# A nanobody against the helical face of ribosomal protein uL29

A helical surface that mixes charged and nonpolar side chains poses a chemical problem: a binder must cover the hydrophobic groups while offering partners to the polar groups it shields from water. The target here, large ribosomal subunit protein uL29 from a Berkelbacteria bacterium, presents such a surface to a nanobody (VHH).

Target sequence: MSQSNKFLTSIRKYDPKKLTEEIGKRNEAIRTLRFDLGFGTVSSLKDLRVARRELAQLKTVLKEKSLAETK

Starting nanobody: DVQLQASGGGSVQAGGSLRLSCVASQNIDSFSFMGWYRQVPGSQRERVALINSAGTELAGSVEGRFTISRDNAKNSIYLQMNNLKPEDSAVYYCRAVSSAAYWGQGTQVTVSS

The predicted pose of the binder on its target:
Amino acid sequence: MSQSNKFLTSIRKYDPKKLTEEIGKRNEAIRTLRFDLGFGTVSSLKDLRVARRELAQLKTVLKEKSLAETK
Amino acid sequence: DVQLQASGGGSVQAGGSLRLSCVASQNIDSFSFMGWYRQVPGSQRERVALINSAGTELAGSVEGRFTISRDNAKNSIYLQMNNLKPEDSAVYYCRAVSSAAYWGQGTQVTVSS
Repeated sequence: MSQSNKFLTSIRKYDPKKLTEEIGKRNEAIRTLRFDLGFGTVSSLKDLRVARRELAQLKTVLKEKSLAETK
Repeated sequence: DVQLQASGGGSVQAGGSLRLSCVASQNIDSFSFMGWYRQVPGSQRERVALINSAGTELAGSVEGRFTISRDNAKNSIYLQMNNLKPEDSAVYYCRAVSSAAYWGQGTQVTVSS
């Protein structure tokens, strides 16, 4: 949710623990949505695309915070 | 087991407003996201709006007219629908996704011209 700049701005305020929790939720959601698509629930396709994008963004921000900590 | 209770549907004239509510049986922060979907008989369910703790997303057809919000204390999400059009008429469903996908029962929205 949804627009890239707004989502990134929001999650950059999260600490690493919160980021890790949100990554876990996205992994769960992706598994659930893939299962739903197998049963023909096509409305899940757009939701799956959003979940995958957010997962990638969360992982990026977590890595950025990890690198900043080591500097 | 998660239960979602949707309410707030009804009949209005074009240009009118309605507010849908969905109450979850558990803390909504535990979900990856929640959202509103709508369906006209014979068609697939269409995503209207999504929300989580980090933000919202609206379908292009409703952007500028609908707003989605959440109230964690009440375990609820809301869909404020303004400037309603006849094409917004549908059954609206609340959804929550985590380790499983959950649907509420539908609430009918009917917009008369």

Numbering is sequential along each chain, and CDR1 to CDR3 are the nanobody's binding loops. Structures and outcomes alike are computed, with prediction rather than an assay deciding each verdict. Each mutant is built on, and compared with, the best design so far, called the incumbent. Swaps are always in the binder.

## The binding loops against the helices

The first mutant, with serine in place of both Gly55 and Ala101, has far higher predicted affinity than the start, which cannot be placed reliably on the target. Ser55 in CDR2 now rests against target Phe7, and Ser101 in CDR3 hydrogen-bonds to target Asp36. A small hydroxyl suits a carboxylate, though either swap may be responsible. Both are carried forward.

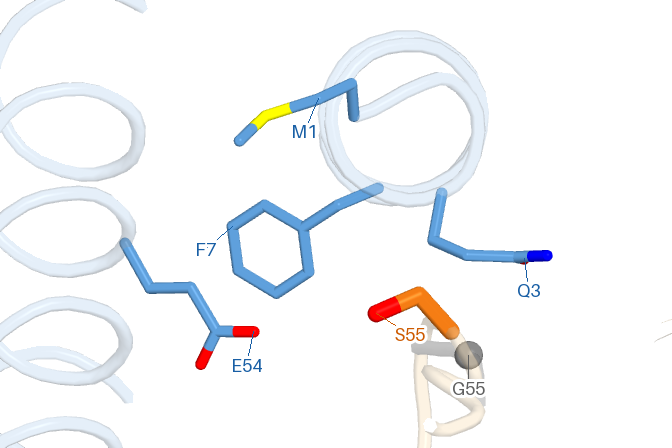
Serine in place of Gly55 near target Phe7 and Glu54, with the old residue gray, the new one orange and the target blue. Each close-up shows one of several predicted models, with close polar atoms joined by dashes; the text counts only contacts that most of the models share.

The short version for lysine in place of Ser32 and asparagine in place of Ser55: far worse predicted binding. No dependable complex emerges. Ser32 in CDR1 lies against target Lys25, so a second lysine may be repelled, while asparagine may disturb the contact with target Phe7.

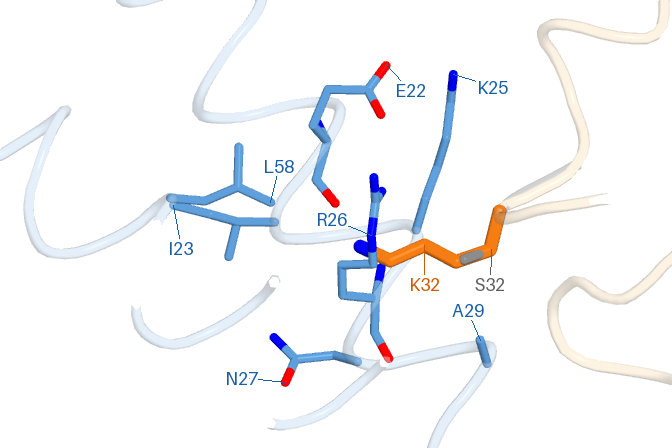
Lysine in place of Ser32, overlaid on the earlier pose near target Lys25 and Arg26.

If CDR2 takes lysine in place of Asn52 and phenylalanine in place of Ser53, binding is predicted to go down. The hydrogen bond from position 52 to target Glu54 becomes a salt bridge, and Phe53 covers target Tyr14, Lys18 and Glu22, a patch that serine hardly reaches. Binder Phe33 and Tyr37, however, lose target Asp47 and Ser43, so rearrangement elsewhere may outweigh the local gains.

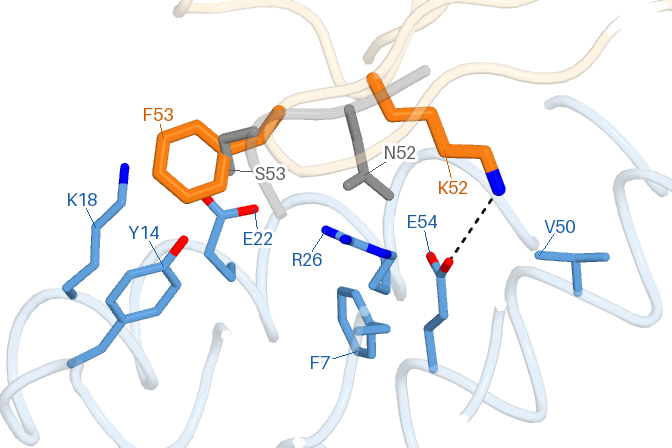
Lysine and phenylalanine in place of Asn52 and Ser53, near target Tyr14, Glu22 and Glu54.

With glutamine in place of Ala54 and tyrosine in place of Ser101, modelled affinity is far lower than the incumbent's. The binder's placement becomes uncertain. Ala54 in CDR2 touches target Phe7 and Ser101 bonds to target Asp36, and a larger residue may fit poorly at either site.

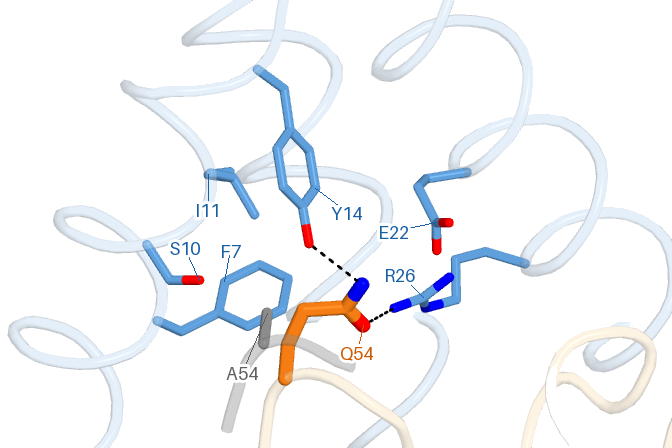
Glutamine in place of Ala54, near target Phe7 and Tyr14.

For leucine in place of Ala54 and glutamine in place of Ala100, the prediction is essentially no change. Leucine extends beyond target Phe7 to Ile11 and Tyr14, but binder Ser55 loses its contact with that phenylalanine, perhaps cancelling the gain. Position 100 in CDR3 only grazes target Thr32 either way. Neither swap is kept.

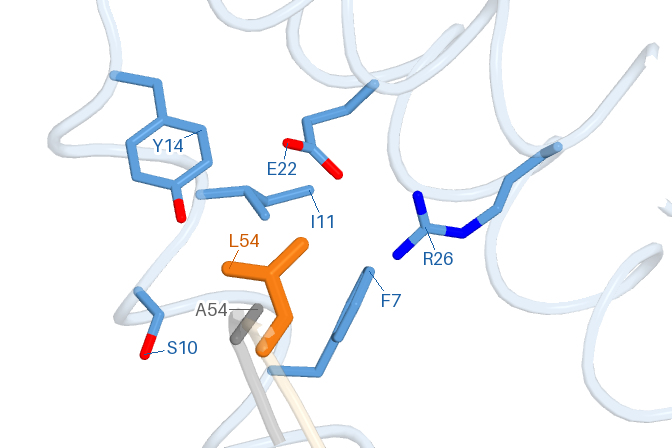
Leucine in place of Ala54, near target Phe7, Ile11 and Tyr14.

If the binder takes tyrosine in place of Ser55 and histidine in place of Ser98, binding is expected to fall sharply. The mutant has no well-defined pose. Ser55 sits against target Phe7 and Ser98 in CDR3 makes a backbone hydrogen bond to target Thr32, so rings may crowd these close approaches.

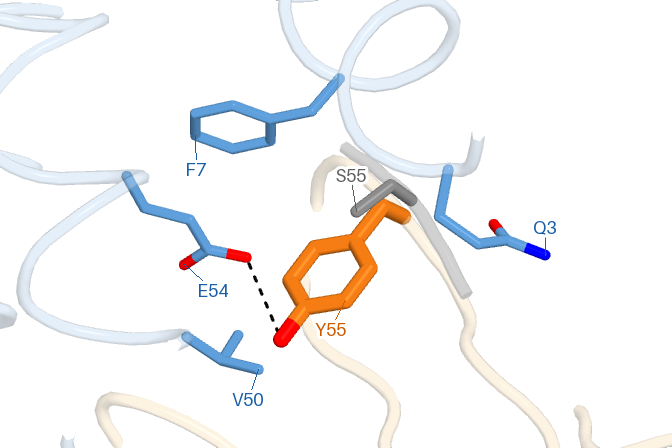
Tyrosine in place of Ser55, near target Phe7 and Glu54.

## CDR1 and CDR3 along target Lys25 to Asp47

The mutant with serine in place of Phe31 and glutamine in place of Phe33 has far lower predicted affinity. It cannot be positioned with confidence. Of these CDR1 rings, Phe31 only brushes target Lys25, whereas Phe33 lies against target Leu33 and Asp47, making its loss the likelier cause.

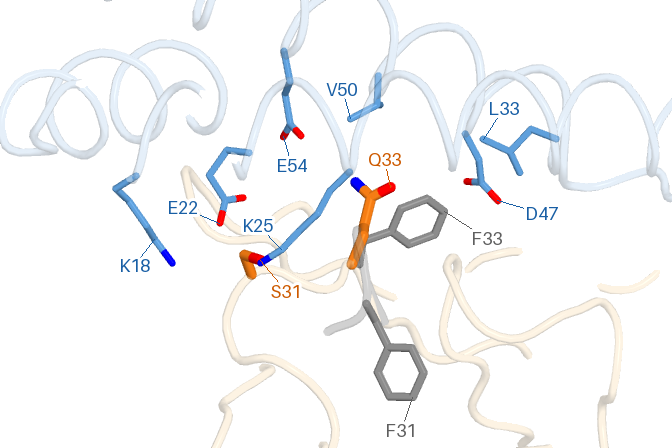
Serine and glutamine in place of Phe31 and Phe33, overlaid on the earlier pose near target Lys25, Leu33 and Asp47.

The short version for aspartate in place of Ser32 and tyrosine in place of Ser98: much weaker modelled binding. The serines' contacts with target Lys25 and Thr32 give way to an uncertain arrangement. Aspartate could in principle pair with the lysine, but no benefit shows alongside the bulky tyrosine.

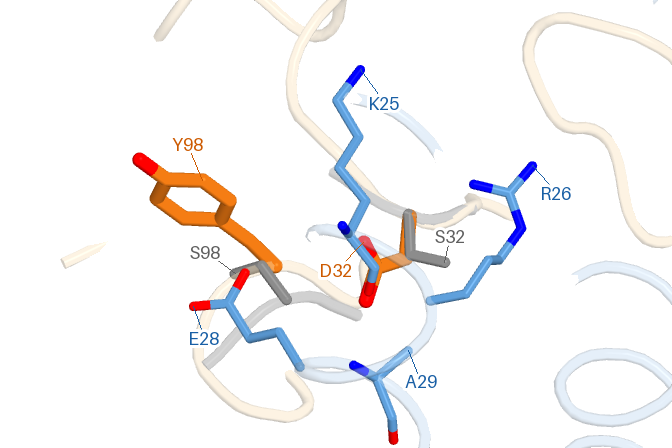
Aspartate and tyrosine in place of Ser32 and Ser98, overlaid on the earlier pose near target Lys25 and Glu28.

If threonine is put in place of Asp29 and isoleucine in place of Ser98, predicted binding drops steeply. Again no reliable pose remains. Asp29 in CDR1 and Ser98 make backbone hydrogen bonds to target Lys25 and Thr32 respectively, and β-branched replacements may disfavor the loop shapes those bonds need.

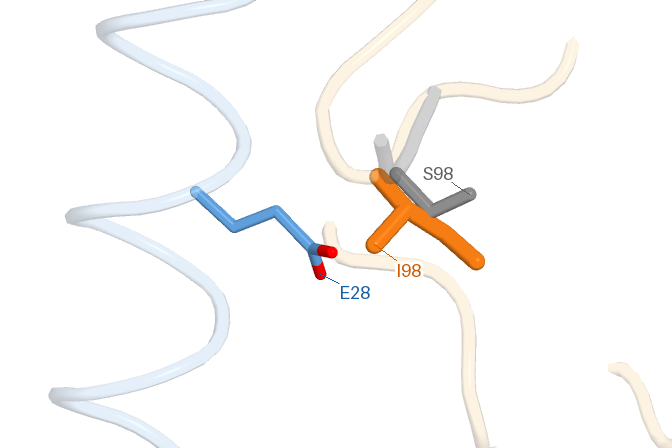
Isoleucine in place of Ser98, overlaid on the earlier pose near target Glu28.

With proline in place of Ser55 and arginine in place of Ser98, computed affinity is lower than the incumbent's. Arg98 keeps the backbone bond to target Thr32, so a large residue can fit here, but the binder shifts. Position 55 moves from target Phe7 to Ser10, Ile11 and Tyr14, while binder Phe33 and Tyr37 leave target Asp47 and Ser43. New contacts around target Val42 apparently fail to compensate.

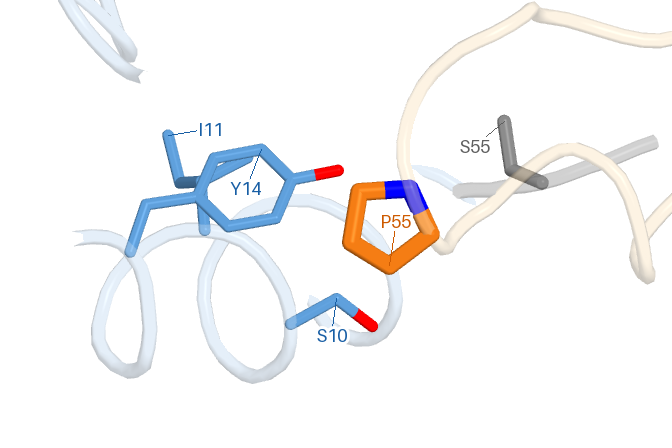
Proline in place of Ser55 near target Ser10, Ile11 and Tyr14, with the old binder overlaid on the new pose.

For leucine in place of Arg95 and tyrosine in place of Ser101, the prediction is worse binding. Arg95 in CDR3 forms salt bridges with target Asp36 and Asp47 and a hydrogen bond to target Ser44, whereas leucine finds no lasting partner. In a different pose, Tyr101 trades target Asp36 for Lys25, Glu28, Ala29 and Thr32. Losing the charge pairing plausibly costs more than the ring recovers.

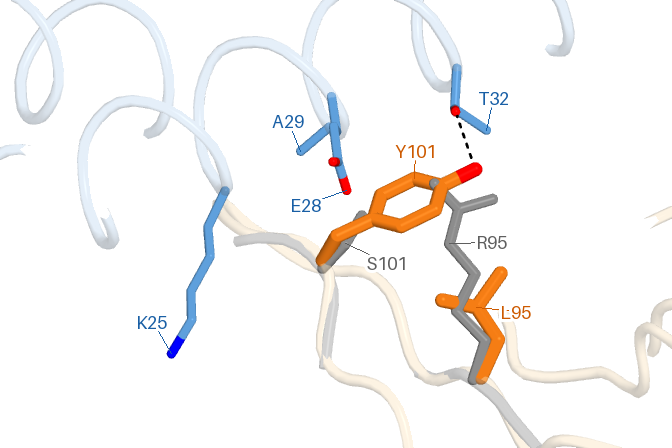
Leucine and tyrosine in place of Arg95 and Ser101, with target Lys25 and Thr32 drawn and the old binder overlaid on the new pose.

If the binder takes aspartate in place of Ser32 and glycine in place of Thr56, binding is predicted to go far down. No credible complex results. Thr56 in CDR2 scarcely meets target Gln3, so suspicion again falls on a charge at position 32, beside target Lys25, although glycine could also loosen CDR2.

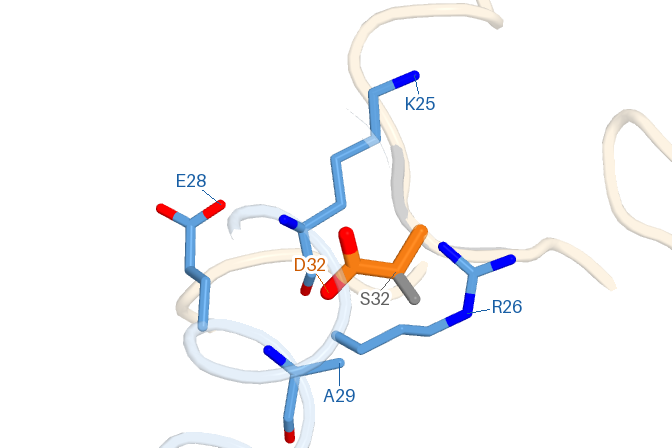
Aspartate in place of Ser32, overlaid on the earlier pose near target Lys25 and Glu28.

## The CDR2 flank and the center of the interface

The mutant with leucine in place of Asn52 and threonine in place of Ala54 has lower predicted affinity. Leucine touches target Arg26 and Glu54 but cannot supply asparagine's hydrogen bond to the glutamate. Threonine merely skims target Phe7, Ser10 and Tyr14, where alanine sits against the phenylalanine. Either loss could matter.

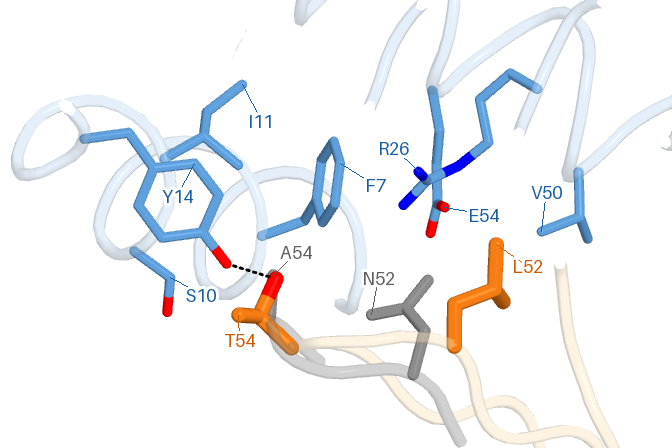
Leucine and threonine in place of Asn52 and Ala54, near target Phe7, Arg26 and Glu54.

The short version for glutamine in place of Thr56 and threonine in place of Val97: little predicted change. Gln56 gains a backbone hydrogen bond to target Gln3. In CDR3, threonine keeps valine's contacts with target Ala29, Thr32 and Leu33, presumably because the two are similar in shape. The incumbent stays.

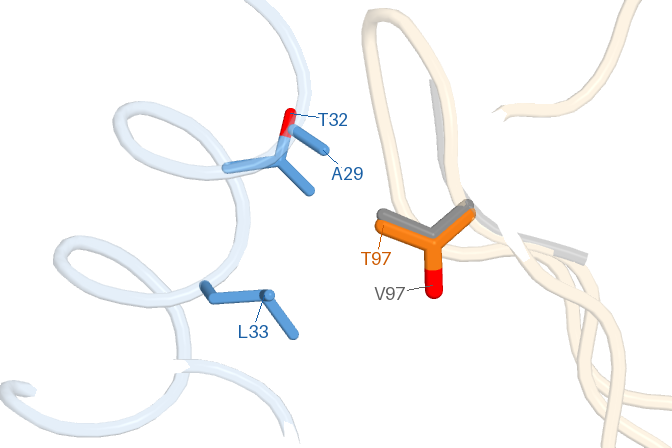
Threonine in place of Val97, near target Ala29, Thr32 and Leu33.

If threonine is put in place of Ser53 and proline in place of Ser101, modelled binding falls greatly. The pose is left undetermined. Ser53 has only marginal contact with target Tyr14 and Glu22, so proline is the stronger suspect, since it removes the hydroxyl near target Asp36 and constrains the backbone.

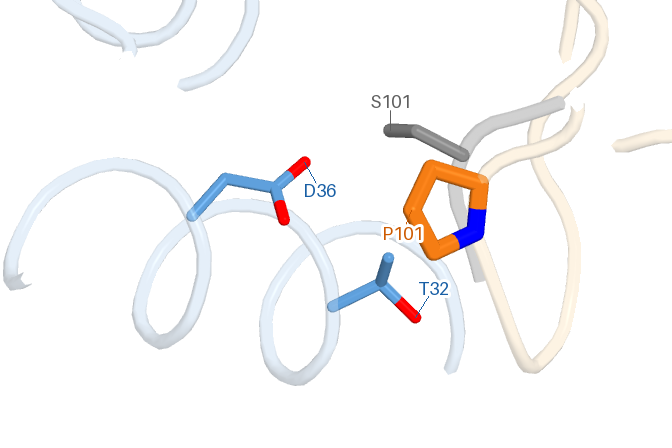
Proline in place of Ser101, near target Thr32 and Asp36.

With phenylalanine in place of Leu50 and tyrosine in place of Arg95, predicted affinity is lower than the incumbent's. Phe50 in CDR2 meets target Val50 more fully than leucine does, and Tyr95 hydrogen-bonds to target Asp47. Arginine's salt bridges vanish, however, as does the one from binder Glu57 to target Arg53. A neutral donor seems a poor substitute for the charge.

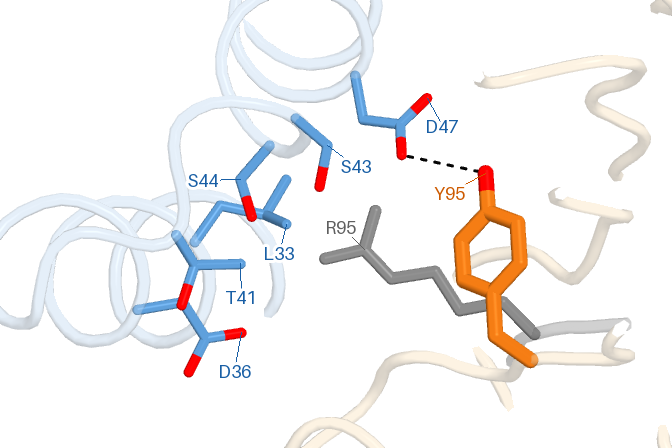
Tyrosine in place of Arg95, near target Asp36, Ser44 and Asp47.

For alanine in place of Ser32 and isoleucine in place of Thr56, the prediction is better binding, and this mutant becomes the incumbent. Alanine keeps the contact with target Lys25, whose aliphatic stem may suit a methyl group. Ile56 gains a backbone hydrogen bond to target Gln3, and binder Leu50 closes on target Asp47. Each gain also appears in a neutral mutant, so contacts do not fully explain the improvement.

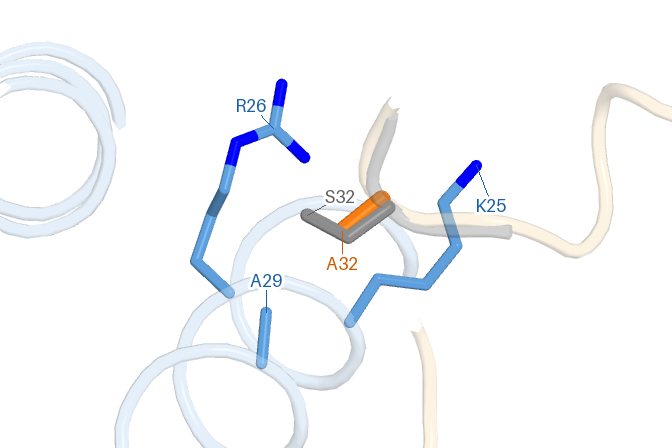
Alanine in place of Ser32, near target Lys25, Arg26 and Ala29.

If the binder takes aspartate in place of Ala54 and isoleucine in place of Val97, predicted binding goes up greatly, and both swaps are kept. Asp54 retains target Phe7, reaches Ile11 and hydrogen-bonds to target Ser10 and Tyr14, despite the like charge of target Glu22 nearby. Ile97 holds target Ala29 and Leu33 but releases Thr32, while binder Phe33 moves from target Leu33 to Arg26, Ala29 and Val50. Both the new bonds and the repacking may contribute.

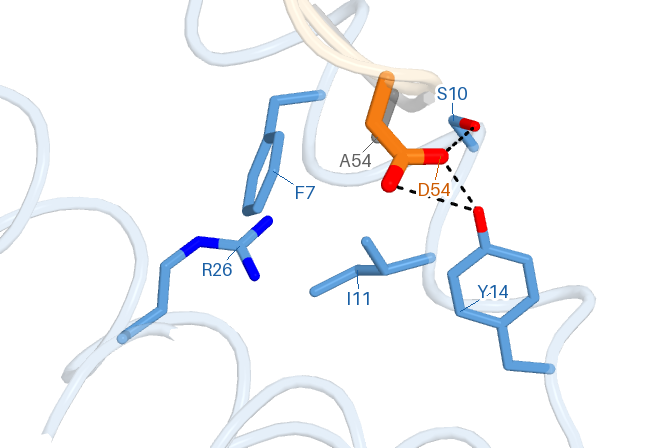
Aspartate in place of Ala54, near target Phe7, Ser10, Ile11 and Tyr14.

The mutant with tyrosine in place of Asn52 and asparagine in place of Asp54 has far lower computed affinity than this incumbent. It has no trustworthy pose. Tyrosine may be too large to keep the bond to target Glu54, and an amide is a weaker acceptor than a carboxylate for target Ser10 and Tyr14.

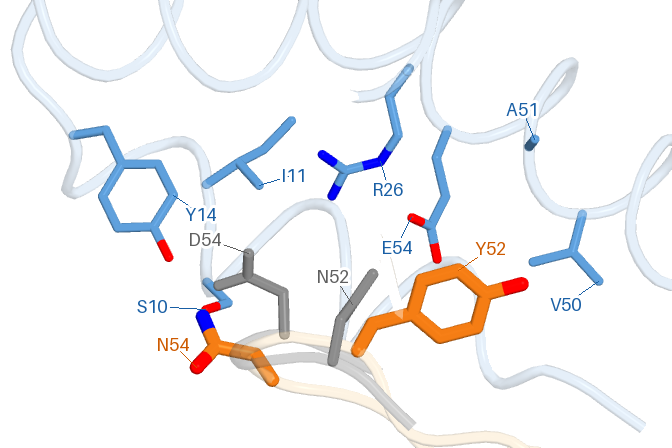
Tyrosine and asparagine in place of Asn52 and Asp54, overlaid on the earlier pose near target Ser10, Tyr14 and Glu54.

## The interface as a whole

The best design carries Ala32, Asp54, Ser55, Ile56, Ile97 and Ser101. It has a confidently modelled interface and is predicted to bind far better than the start.

Final nanobody: DVQLQASGGGSVQAGGSLRLSCVASQNIDSFAFMGWYRQVPGSQRERVALINSDSIELAGSVEGRFTISRDNAKNSIYLQMNNLKPEDSAVYYCRAISSASYWGQGTQVTVSS

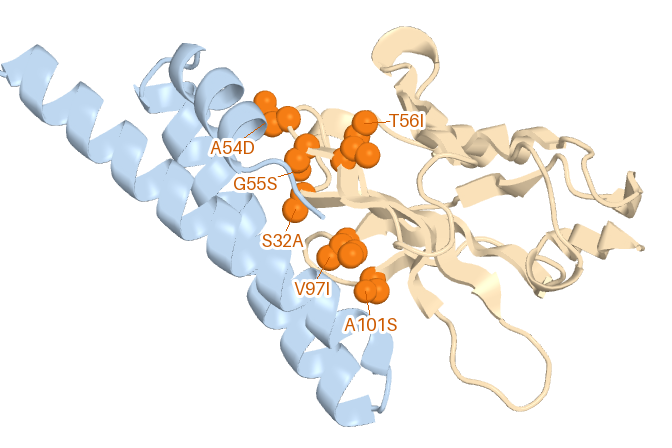
The final complex, with the target pale blue, the binder pale orange and side chains changed from the start as orange spheres.

The predictions favor a charged center, with binder Arg95 bridging target Asp36 and Asp47. Binder Ser101 also bonds to the first of these aspartates, framework Tyr37 and Arg47 engage the second, and binder Glu57 pairs with target Arg53. Beside this network they favor nonpolar packing: an aromatic ring at binder position 33 against target Ala29, Val50 and Ala51, and a branched aliphatic residue at 97 against target Ala29 and Leu33.

In CDR2 they favor short polar side chains, with Asn52 and Ser55 bonding to target Glu54 and Asp54 to target Ser10 and Tyr14. Small, uncharged residues are preferred at binder position 32 and at 98, where the backbone of residues 98 to 100 bonds to target Thr32.

Because the swaps come in pairs, blame for any one is an inference. Still, the predictions argue against removing the charge at binder position 95 or the ring at 33, adding charge at 32, enlarging 52 or 98, and placing bulk or proline at 55 or 101.